# Swapping side chains between an antibody and a phage associated protein

The starting design was an antibody Fv whose heavy and light chains both sat against a largely helical surface of the target, a phage associated protein. Every structure and outcome here was computed, and none was tested in the lab.

Target: MNYIHFFSVELPDFMARNNQVAQTLGFGSERYWFWTVDAIAEICKKYHDDELVVKQFGLLFEWLEKQAEGVAQ

Starting design: VH: EVQLVQSGAEVKKPGESLKISCKGSGYDFTKHAIAWVRQMPGKGLEWMGMIFPDDSETRYSPSFQGQVTISADKSITTAYLQWSSLKASDTAMYYCARLDFGTTEGLAYWGQGTLVTVSS VL: DIVMTQTPLSSPVTLGQPASISCRSSQSMLSLLLPRGISWLQQRPGQPPRLLIYKASNRASGVPDRFSGSGAGTDFTLKISRVEAEDVGVYYCMQTLQLPVTFGGGTKVEIK

Here is the predicted structure of the unmutated complex.
């Protein structure tokens, strides 16, 4: 298990890609959410559904959803 | 108001081709996916696949990959489901539905259904 | 693929009495996110499906408050507090968290 790599490389890389996709597809759009859920699922699979990895993405997804609600309003 | 209106019932013979349609209105057709759902007589619901009409990106359920073609023409806000060679086992009701992934997740808007009957 | 298992297959109910339908997901890997993708559909005889509940517990527009959804993890429940004649039909749970979209096998609610 390599949690240092997950938090120092994998997670920052996901956030960078998420920001780029948000700019390209529009933050909170249907295509943005499709990409985001798909990307999270792939990373969780890569880490064999490690409990810490899954919970970290659960928190991030919840936060992203709240940000999108604020923008849509 | 969001509406999905499907083409009428079809009676076909095995081996014939078929293309049924689903016309969306009341929303920006290019910003939402359209899914196709099969319901065989007396059976439950099966997700066949979906399309994003803006660039025609499609995703198929593994059970339907290679069996049907999903397409869209965004200029007339219409999605399509088509078979190149129908089988008797394709007899079913076919629904289109708008598939959302974000704030209103799921299949909130459904077409009225298209009954396809394939018999010799 | 996420398998959705519904029970019971049939729920005959006396008018005015409650009904309860259970749905269990086979997948636990994204269980904290799963409720966000859980919906319940109603299909009345001869009609297309209709969304009742989305995100496990939110009633769709126009759905009476006698319908409620709950659940967490992999276990979800749809309840009808007082069944009315118009509630006859088949109810499906479904998940849209991961492709392919998958449905429960359906529960037929009928008046005995």
């Amino acid at each position: 298990m390599n949690y240092i790599h997950f938090f120092s490389v994998e997670l920052p890389d996901f956030m960078a890609r998420n920001n780029q996709v948000a700019q390209t597809l529009g933050f909170g759009s249907e295509r943005y959410w499709f990409w985001t859920v798909d990307a999270i699922a792939e990373i969780c699979k890569k880490y064999h559904d490690d409990e810490l990895v899954v919970k970290q993405f659960g928190l991030l997804f919840e936060w992203l959803e709240k940000q999108a609600e604020g923008v849509a309003q | 108001e969001v509406q999905l209106v499907q083409s009428g019932a079809e009676v076909k013979k095995p081996g014939e081709s078929l293309k049924i349609s689903c016309k969306g209105s009341g929303y920006d057709f290019t910003k939402h996916a359209i899914a196709w759902v099969r319901q065989m007589p007396g059976k439950g619901l099966e997700w066949m696949g979906m399309i994003f009409p803006d660039d025609s990106e499609t995703r198929y359920s593994p059970s339907f990959q290679g069996q049907v073609t999903i397409s869209a023409d965004k200029s007339i806000t219409t999605a399509y489901l088509q078979w190149s060679s129908l089988k008797a086992s394709d007899t079913a009701m076919y629904y289109c539905a708008r598939l959302d992934f974000g704030t209103t997740e799921g299949l909130a808007y459904w077409g009225q259904g298209t009954l396809v009957t394939v018999s010799s | 693929d996420i398998v959705m298992t519904q029970t019971p297959l049939s729920s005959p109910v006396t008018l005015g009495q409650p009904a309860s339908i259970s749905c269990r997901s086979s997948q636990s890997m994204l269980s904290l996110l799963l409720p966000r993708g859980i919906s319940w559909l109603q299909q009345r005889p001869g009609q297309p499906p209709r969304l009742l509940i989305y995100k496990a517990s939110n009633r769709a527009s126009g759905v009476p408050d006698r319908f409620s959804g709950s659940g967490a993890g992999t276990d979800f429940t749809l309840k009808i507090s007082r069944v009315e004649a118009e509630d006859v039909g088949v109810y499906y749970c479904m998940q849209t968290l991961q492709l392919p979209v998958t449905f429960g096998g359906g529960t037929k609610v009928e008046i005995k």

H: and L: mark heavy and light chain residues, and target residues have no prefix. Numbering is sequential along each chain.

Three acidic residues, H:D54, H:D55 and H:E57, formed salt bridges with R31, while H:M50, H:F52, H:R59, H:F101 and L:L99 gathered around F34. The CDR-H3 backbone hydrogen-bonded to E30. CDR-L1 laid leucines against A41, C44, K55 and F61, and L:R36 and L:K55 paired with E65.

## Step 1: H:F52M and H:G102K

This variant was predicted to preserve affinity. The methionine kept contact with R31 but lost F34. The lysine retained the backbone bond to E30 and added packing against E30 and W33, while H:R59 gained a salt bridge to D38. Gains and losses may have cancelled, and the starting design remained the running best.

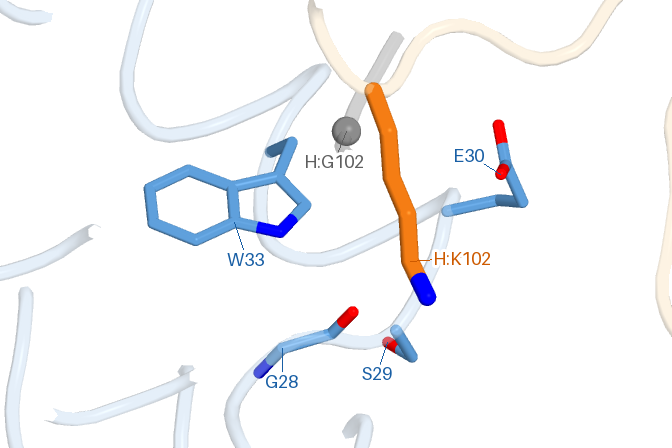
H:G102K beside E30 and W33, with the old side chain gray, the new one orange and target residues blue. These views use one predicted model apiece and draw its polar contacts as dashes; the text goes by what most predictions agree on, which may be fewer bonds.

## Step 2: H:H32Y and H:F52L

The takeaway for this pair was that predicted binding deteriorated. The tyrosine still met E30, the leucine still met R31 and F34, and L:K55 even gained a salt bridge to E69. The contacts did not explain the decline.

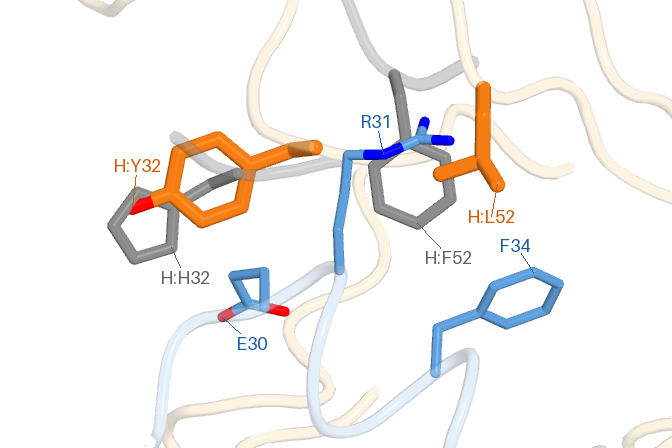
H:F52L and H:H32Y with E30, R31 and F34.

## Step 3: H:F52L, H:D55P and L:L33F

These swaps probably made a worse binder, according to the prediction. The original residues had touched R31, F34 and F61, but the variant could not be placed reliably, leaving its contacts unknown.

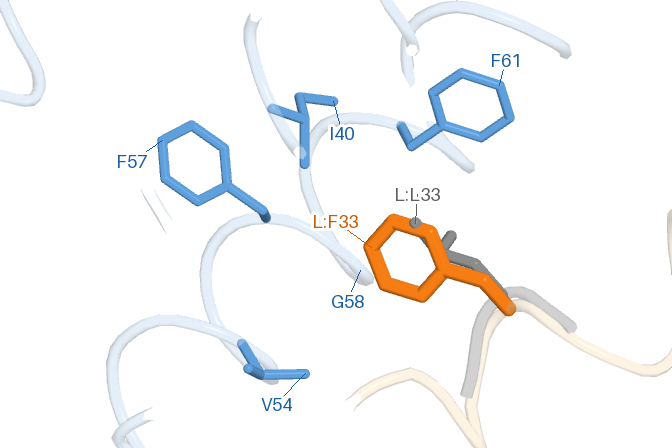
L:L33F near I40, F57 and F61.

## Step 4: H:F52I and H:D55N

This variant was predicted to lower affinity. It removed an aromatic ring and a negative charge beside R31. Both features can suit arginine, but without a trustworthy pose that explanation stayed tentative.

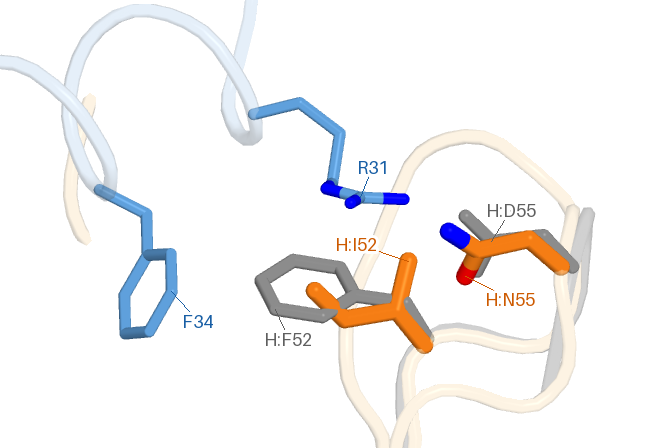
H:F52I and H:D55N laid onto the earlier pose, beside R31 and F34.

## Step 5: H:D54W, H:D55Y and H:E57Y

With these swaps, computed binding deteriorated sharply. All three acidic partners of R31 became bulky, neutral aromatics, and no dependable pose emerged. Lost charge pairing was a plausible cause, as was crowding.

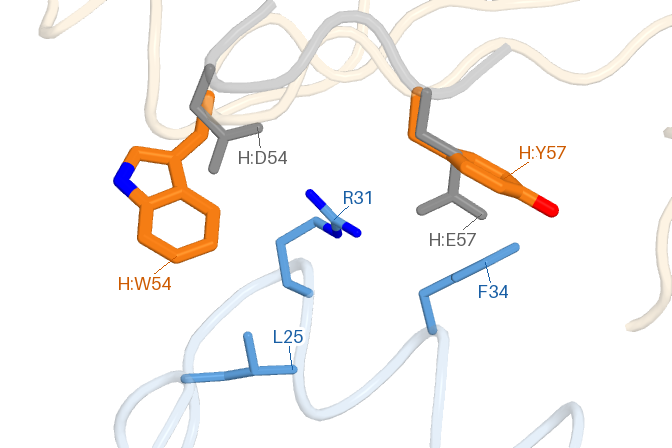
H:E57Y and H:D54W laid onto the earlier pose, near L25, R31 and F34.

## Step 6: L:R36M, L:K55H and L:L99Y

The prediction for this trio was a far worse binder. It replaced both positive partners of E65 and enlarged a side chain touching F34. Either change could have hurt, but the pose was too uncertain to tell.

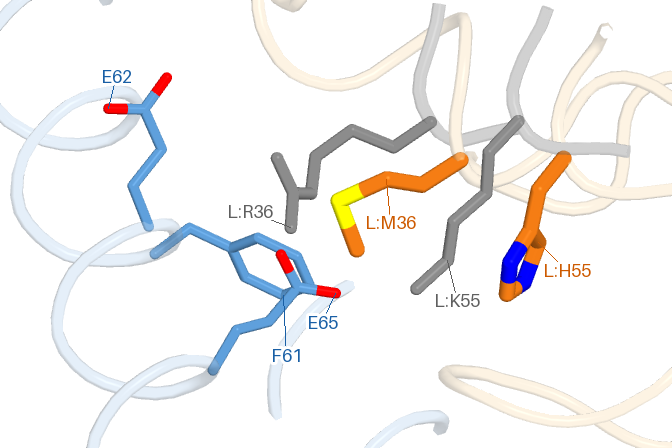
L:R36M and L:K55H with F61, E62 and E65.

## Step 7: L:L32W, L:Q98Y and L:L99V

This variant was modelled as affinity-preserving. The tryptophan traded contact with K55 for V54, G58 and F61, the tyrosine only grazed V37 and A41, and the valine stayed on F34. Both CDR-H3 backbone bonds to E30 disappeared, though H:H32 gained a hydrogen bond there. The swaps were not kept.

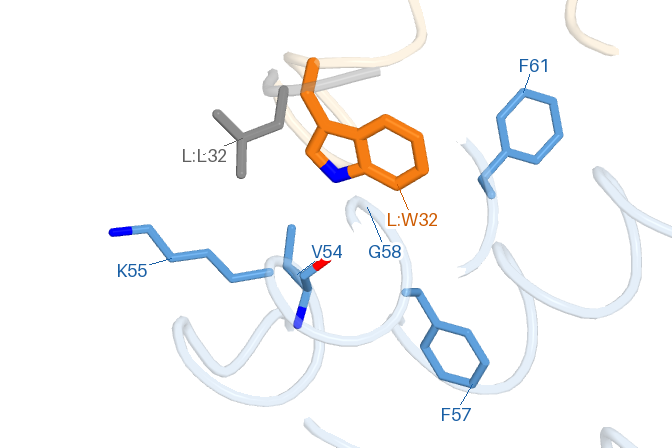
L:L32W among V54, K55, G58 and F61.

## Step 8: H:E57R and H:G102D

The takeaway here was a steep fall in predicted binding. No reliable pose was found, but in the starting arrangement these swaps would put arginine beside R31 and aspartate beside E30. Repulsion at either site could have contributed.

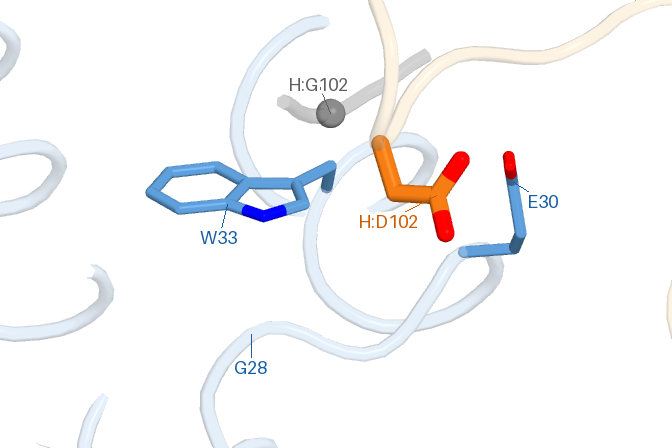
H:G102D near G28, E30 and W33.

## Step 9: H:K31R and L:L32N

This pair was computed to be a roughly neutral change. The arginine only brushed E30, as the lysine had, and the asparagine gave up packing on K55 for a faint touch on V54. Neither position seemed decisive, and the starting design stayed the running best.

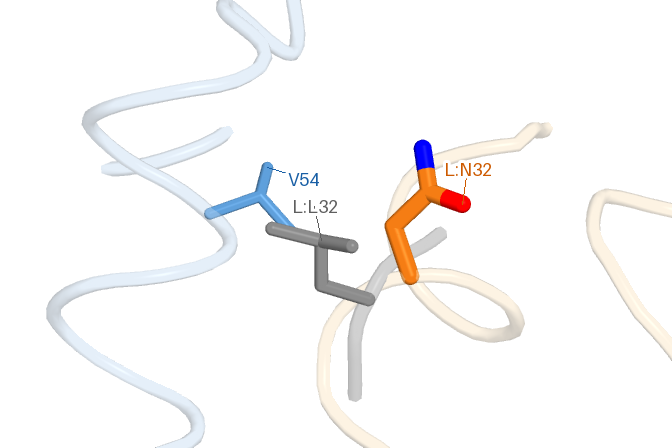
L:L32N beside V54, with the old binder laid onto the new pose.

## Step 10: H:F101Y and H:T103L

This variant was predicted to enhance affinity and became the running best. The tyrosine kept W33 and F34, and packed against E30 in place of a backbone bond. The leucine reached E65, where threonine had made no steady contact.

The pose also shifted. H:A33 bonded to E30, H:L99 met F34 and L:Q98 bonded to D38, while H:H32 and H:R59 lost packing and H:G102 lost its bond. The gain may have come from this reseating, and neither swap could be credited alone.

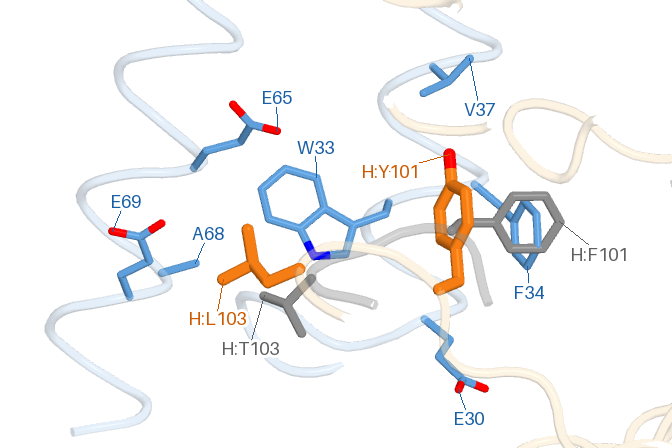
H:F101Y and H:T103L with E30, W33, F34 and E65.

## Step 11: H:F52Q and L:L97W

Against the new running best, this pair weakened predicted binding. The glutamine added a hydrogen bond to R31, and the tryptophan extended from V37 to I40 and F61. However, H:A33 lost its bond to E30, H:L99 left F34 and L:L30 left A41. Those losses may have outweighed the new contacts.

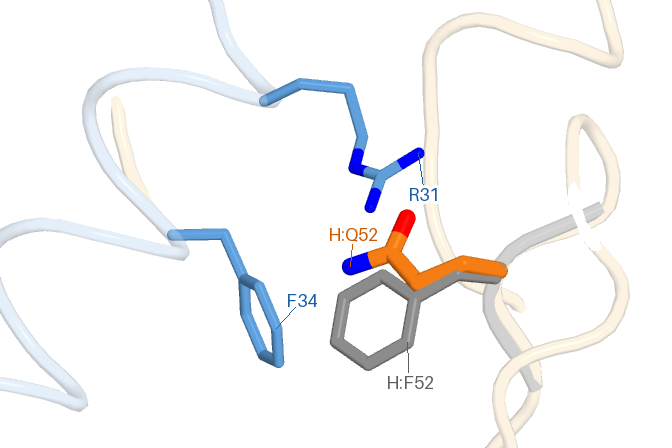
H:F52Q beside R31 and F34, with the old binder laid onto the new pose.

## Step 12: L:M29S and L:L33I

These swaps were predicted to make a better binder, and both were carried forward. The methionine had only skimmed the surface around D49, whereas serine hydrogen-bonded to it, as did neighboring L:S28. A small hydroxyl plausibly suited that carboxylate better. The isoleucine kept I40 and F61, while L:L30 and L:Q98 gained packing on V37.

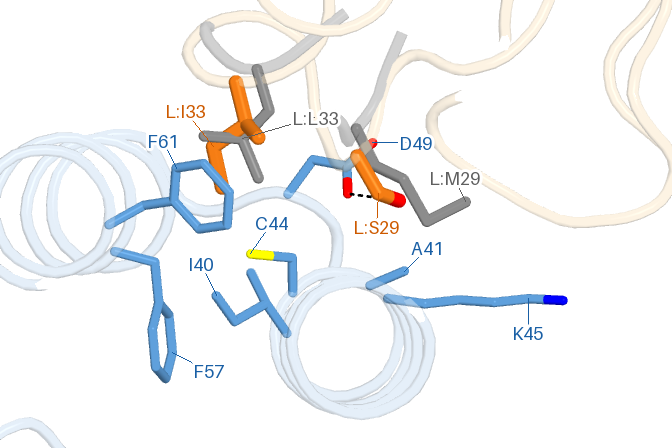
L:M29S and L:L33I with I40, D49 and F61.

## Step 13: L:S29M and L:R36F

This variant was computed to be affinity-lowering. Restoring methionine gave packing on C44 and D49, but both serine bonds to D49 vanished. The phenylalanine lay against F61, E62 and E65 without arginine's salt bridge, although L:K55 formed one instead. The result fit a preference for serine near D49 without isolating it.

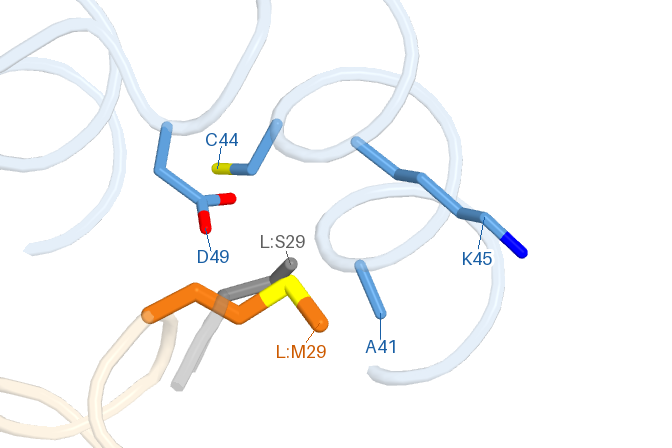
L:S29M near C44, K45 and D49.

## Step 14: H:D55G and L:L99I

The takeaway for this pair was that modelled binding held steady. Glycine gave up one salt bridge to R31, isoleucine stayed on F34, and H:F52 picked up E30. The two remaining acids may have been enough for R31. The running best did not change.

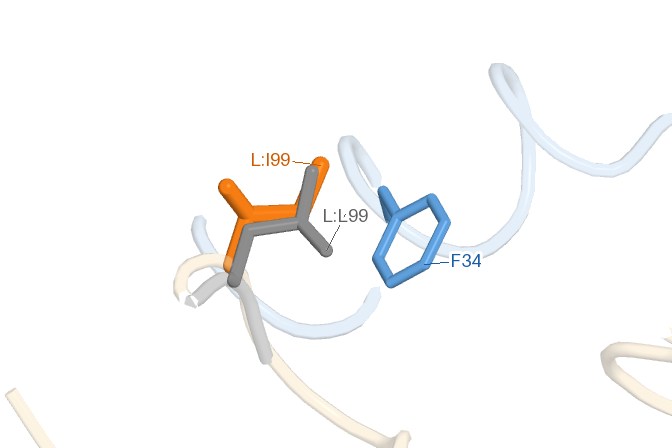
L:L99I beside F34.

## Step 15: H:A33P, H:T104S and L:R36Y

The prediction for this trio was a better binder, making it the running best. Proline, which lacks a backbone NH, packed on E30 where alanine had hydrogen-bonded, and H:G102 regained its bond to E30. The serine, like the threonine before it, made no steady contact.

The tyrosine kept packing on F61 and E65 while L:K55 took over the salt bridge, possibly a useful division of labor. L:L32 also gained G58, and H:F52 left F34.

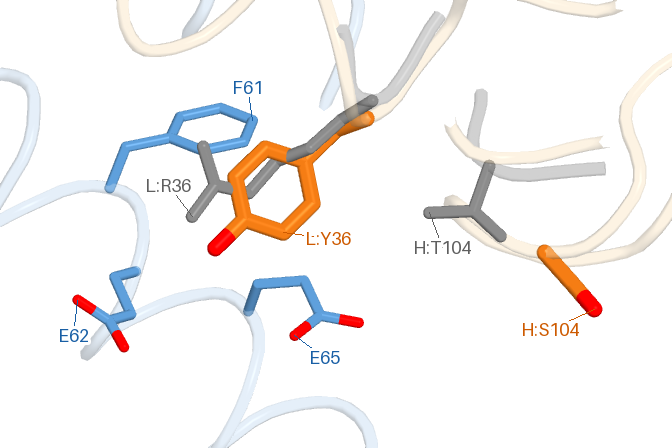
L:R36Y and H:T104S with F61, E62 and E65.

## Step 16: H:F52Q, H:Y101M and L:L97F

This variant was predicted to lower affinity greatly. Yet glutamine still touched R31, methionine kept the backbone bond that H:Y101 now made to E30, and phenylalanine reached F61 as well as V37. L:L32 lost G58, but the contacts offered little explanation for so large a drop.

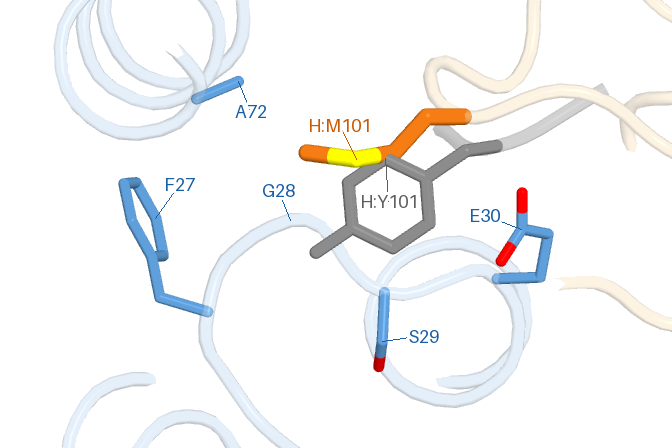
H:Y101M near F27, G28, S29 and E30.

## Step 17: L:I33R and L:T96V

With these swaps, predicted binding deteriorated badly. The arginine kept I40 but lost F61, and the valine lost threonine's slight touch on F34. The pose shifted, taking H:L103 off W33 and bringing H:D100 near the like-charged E30. Placing a charge in a hydrophobic patch was a likely contributor.

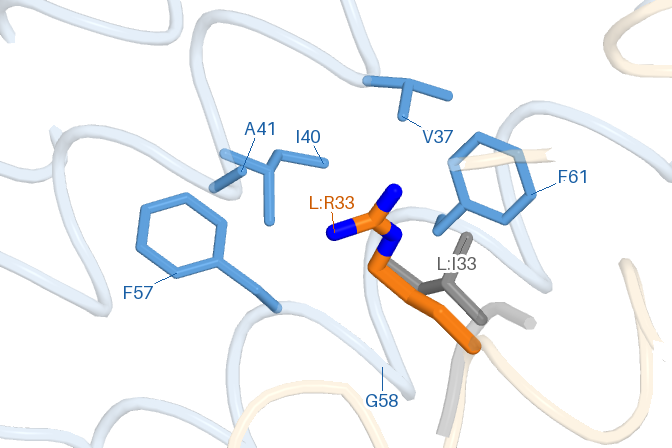
L:I33R among V37, I40, F57 and F61.

## Step 18: L:L30A, L:T96V and L:L99I

These swaps were computed to make a far worse binder. Alanine kept A41 but exchanged V37 for I40, the other two residues kept their contacts with F34, and H:G102 lost its bond to E30. Shrinking the leucine may have loosened the packing, though L:T96V, shared with the previous step, was also a suspect.

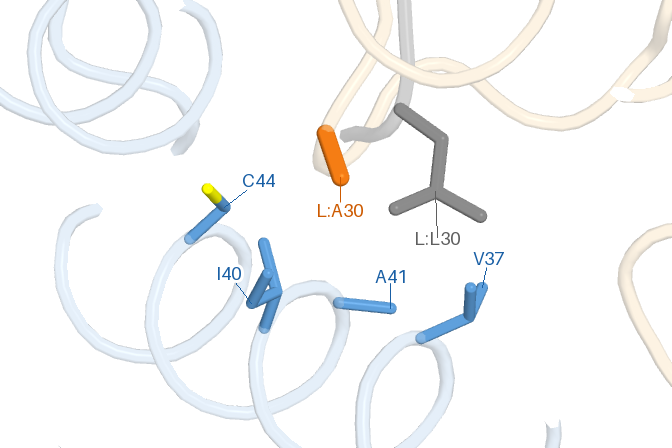
L:L30A with V37, I40, A41 and C44.

## The final design

The overall best came from step 15, and its predicted binding was far better than the start's, with a confidently modelled interface. It carried H:A33P, H:F101Y, H:T103L, H:T104S, L:M29S, L:L33I and L:R36Y.

Final design: VH: EVQLVQSGAEVKKPGESLKISCKGSGYDFTKHPIAWVRQMPGKGLEWMGMIFPDDSETRYSPSFQGQVTISADKSITTAYLQWSSLKASDTAMYYCARLDYGLSEGLAYWGQGTLVTVSS VL: DIVMTQTPLSSPVTLGQPASISCRSSQSSLSLILPYGISWLQQRPGQPPRLLIYKASNRASGVPDRFSGSGAGTDFTLKISRVEAEDVGVYYCMQTLQLPVTFGGGTKVEIK

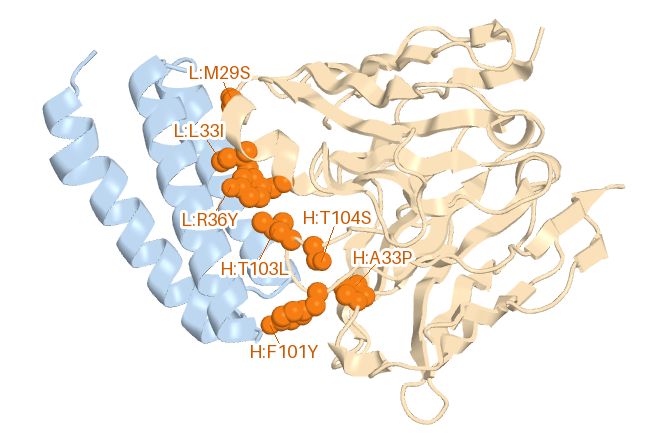
The final complex, with the target pale blue, the binder pale orange and side chains that differ from the start as orange spheres.

## What this target wants

On the heavy chain, the predictions favored acids around R31, although H:D55 appeared dispensable with H:D54 and H:E57 present. H:F52 seemed best kept, since no variant replacing it improved. E30 was served by backbone bonds from H:Y101 and H:G102 and packing from H:P33, while H:L103 covered W33, F61 and E65. Nonpolar H:M50, H:L99 and L:L99 held F34.

On the light chain, they favored aliphatic residues at L:L30, L:I33 and L:L97 against the patch formed by V37, I40, A41 and F61. Polar partners suited its edges: L:S28 and L:S29 for D49, and L:K55 for E65 and E69, with the L:Y36 ring resting on F61 and E65.

Because swaps always came in groups, individual lessons remained inferences. The predictions argued against combinations that stripped all charged partners from R31 or E65, put like charges beside E30 and R31, or shrank or charged the side chains covering the hydrophobic patch.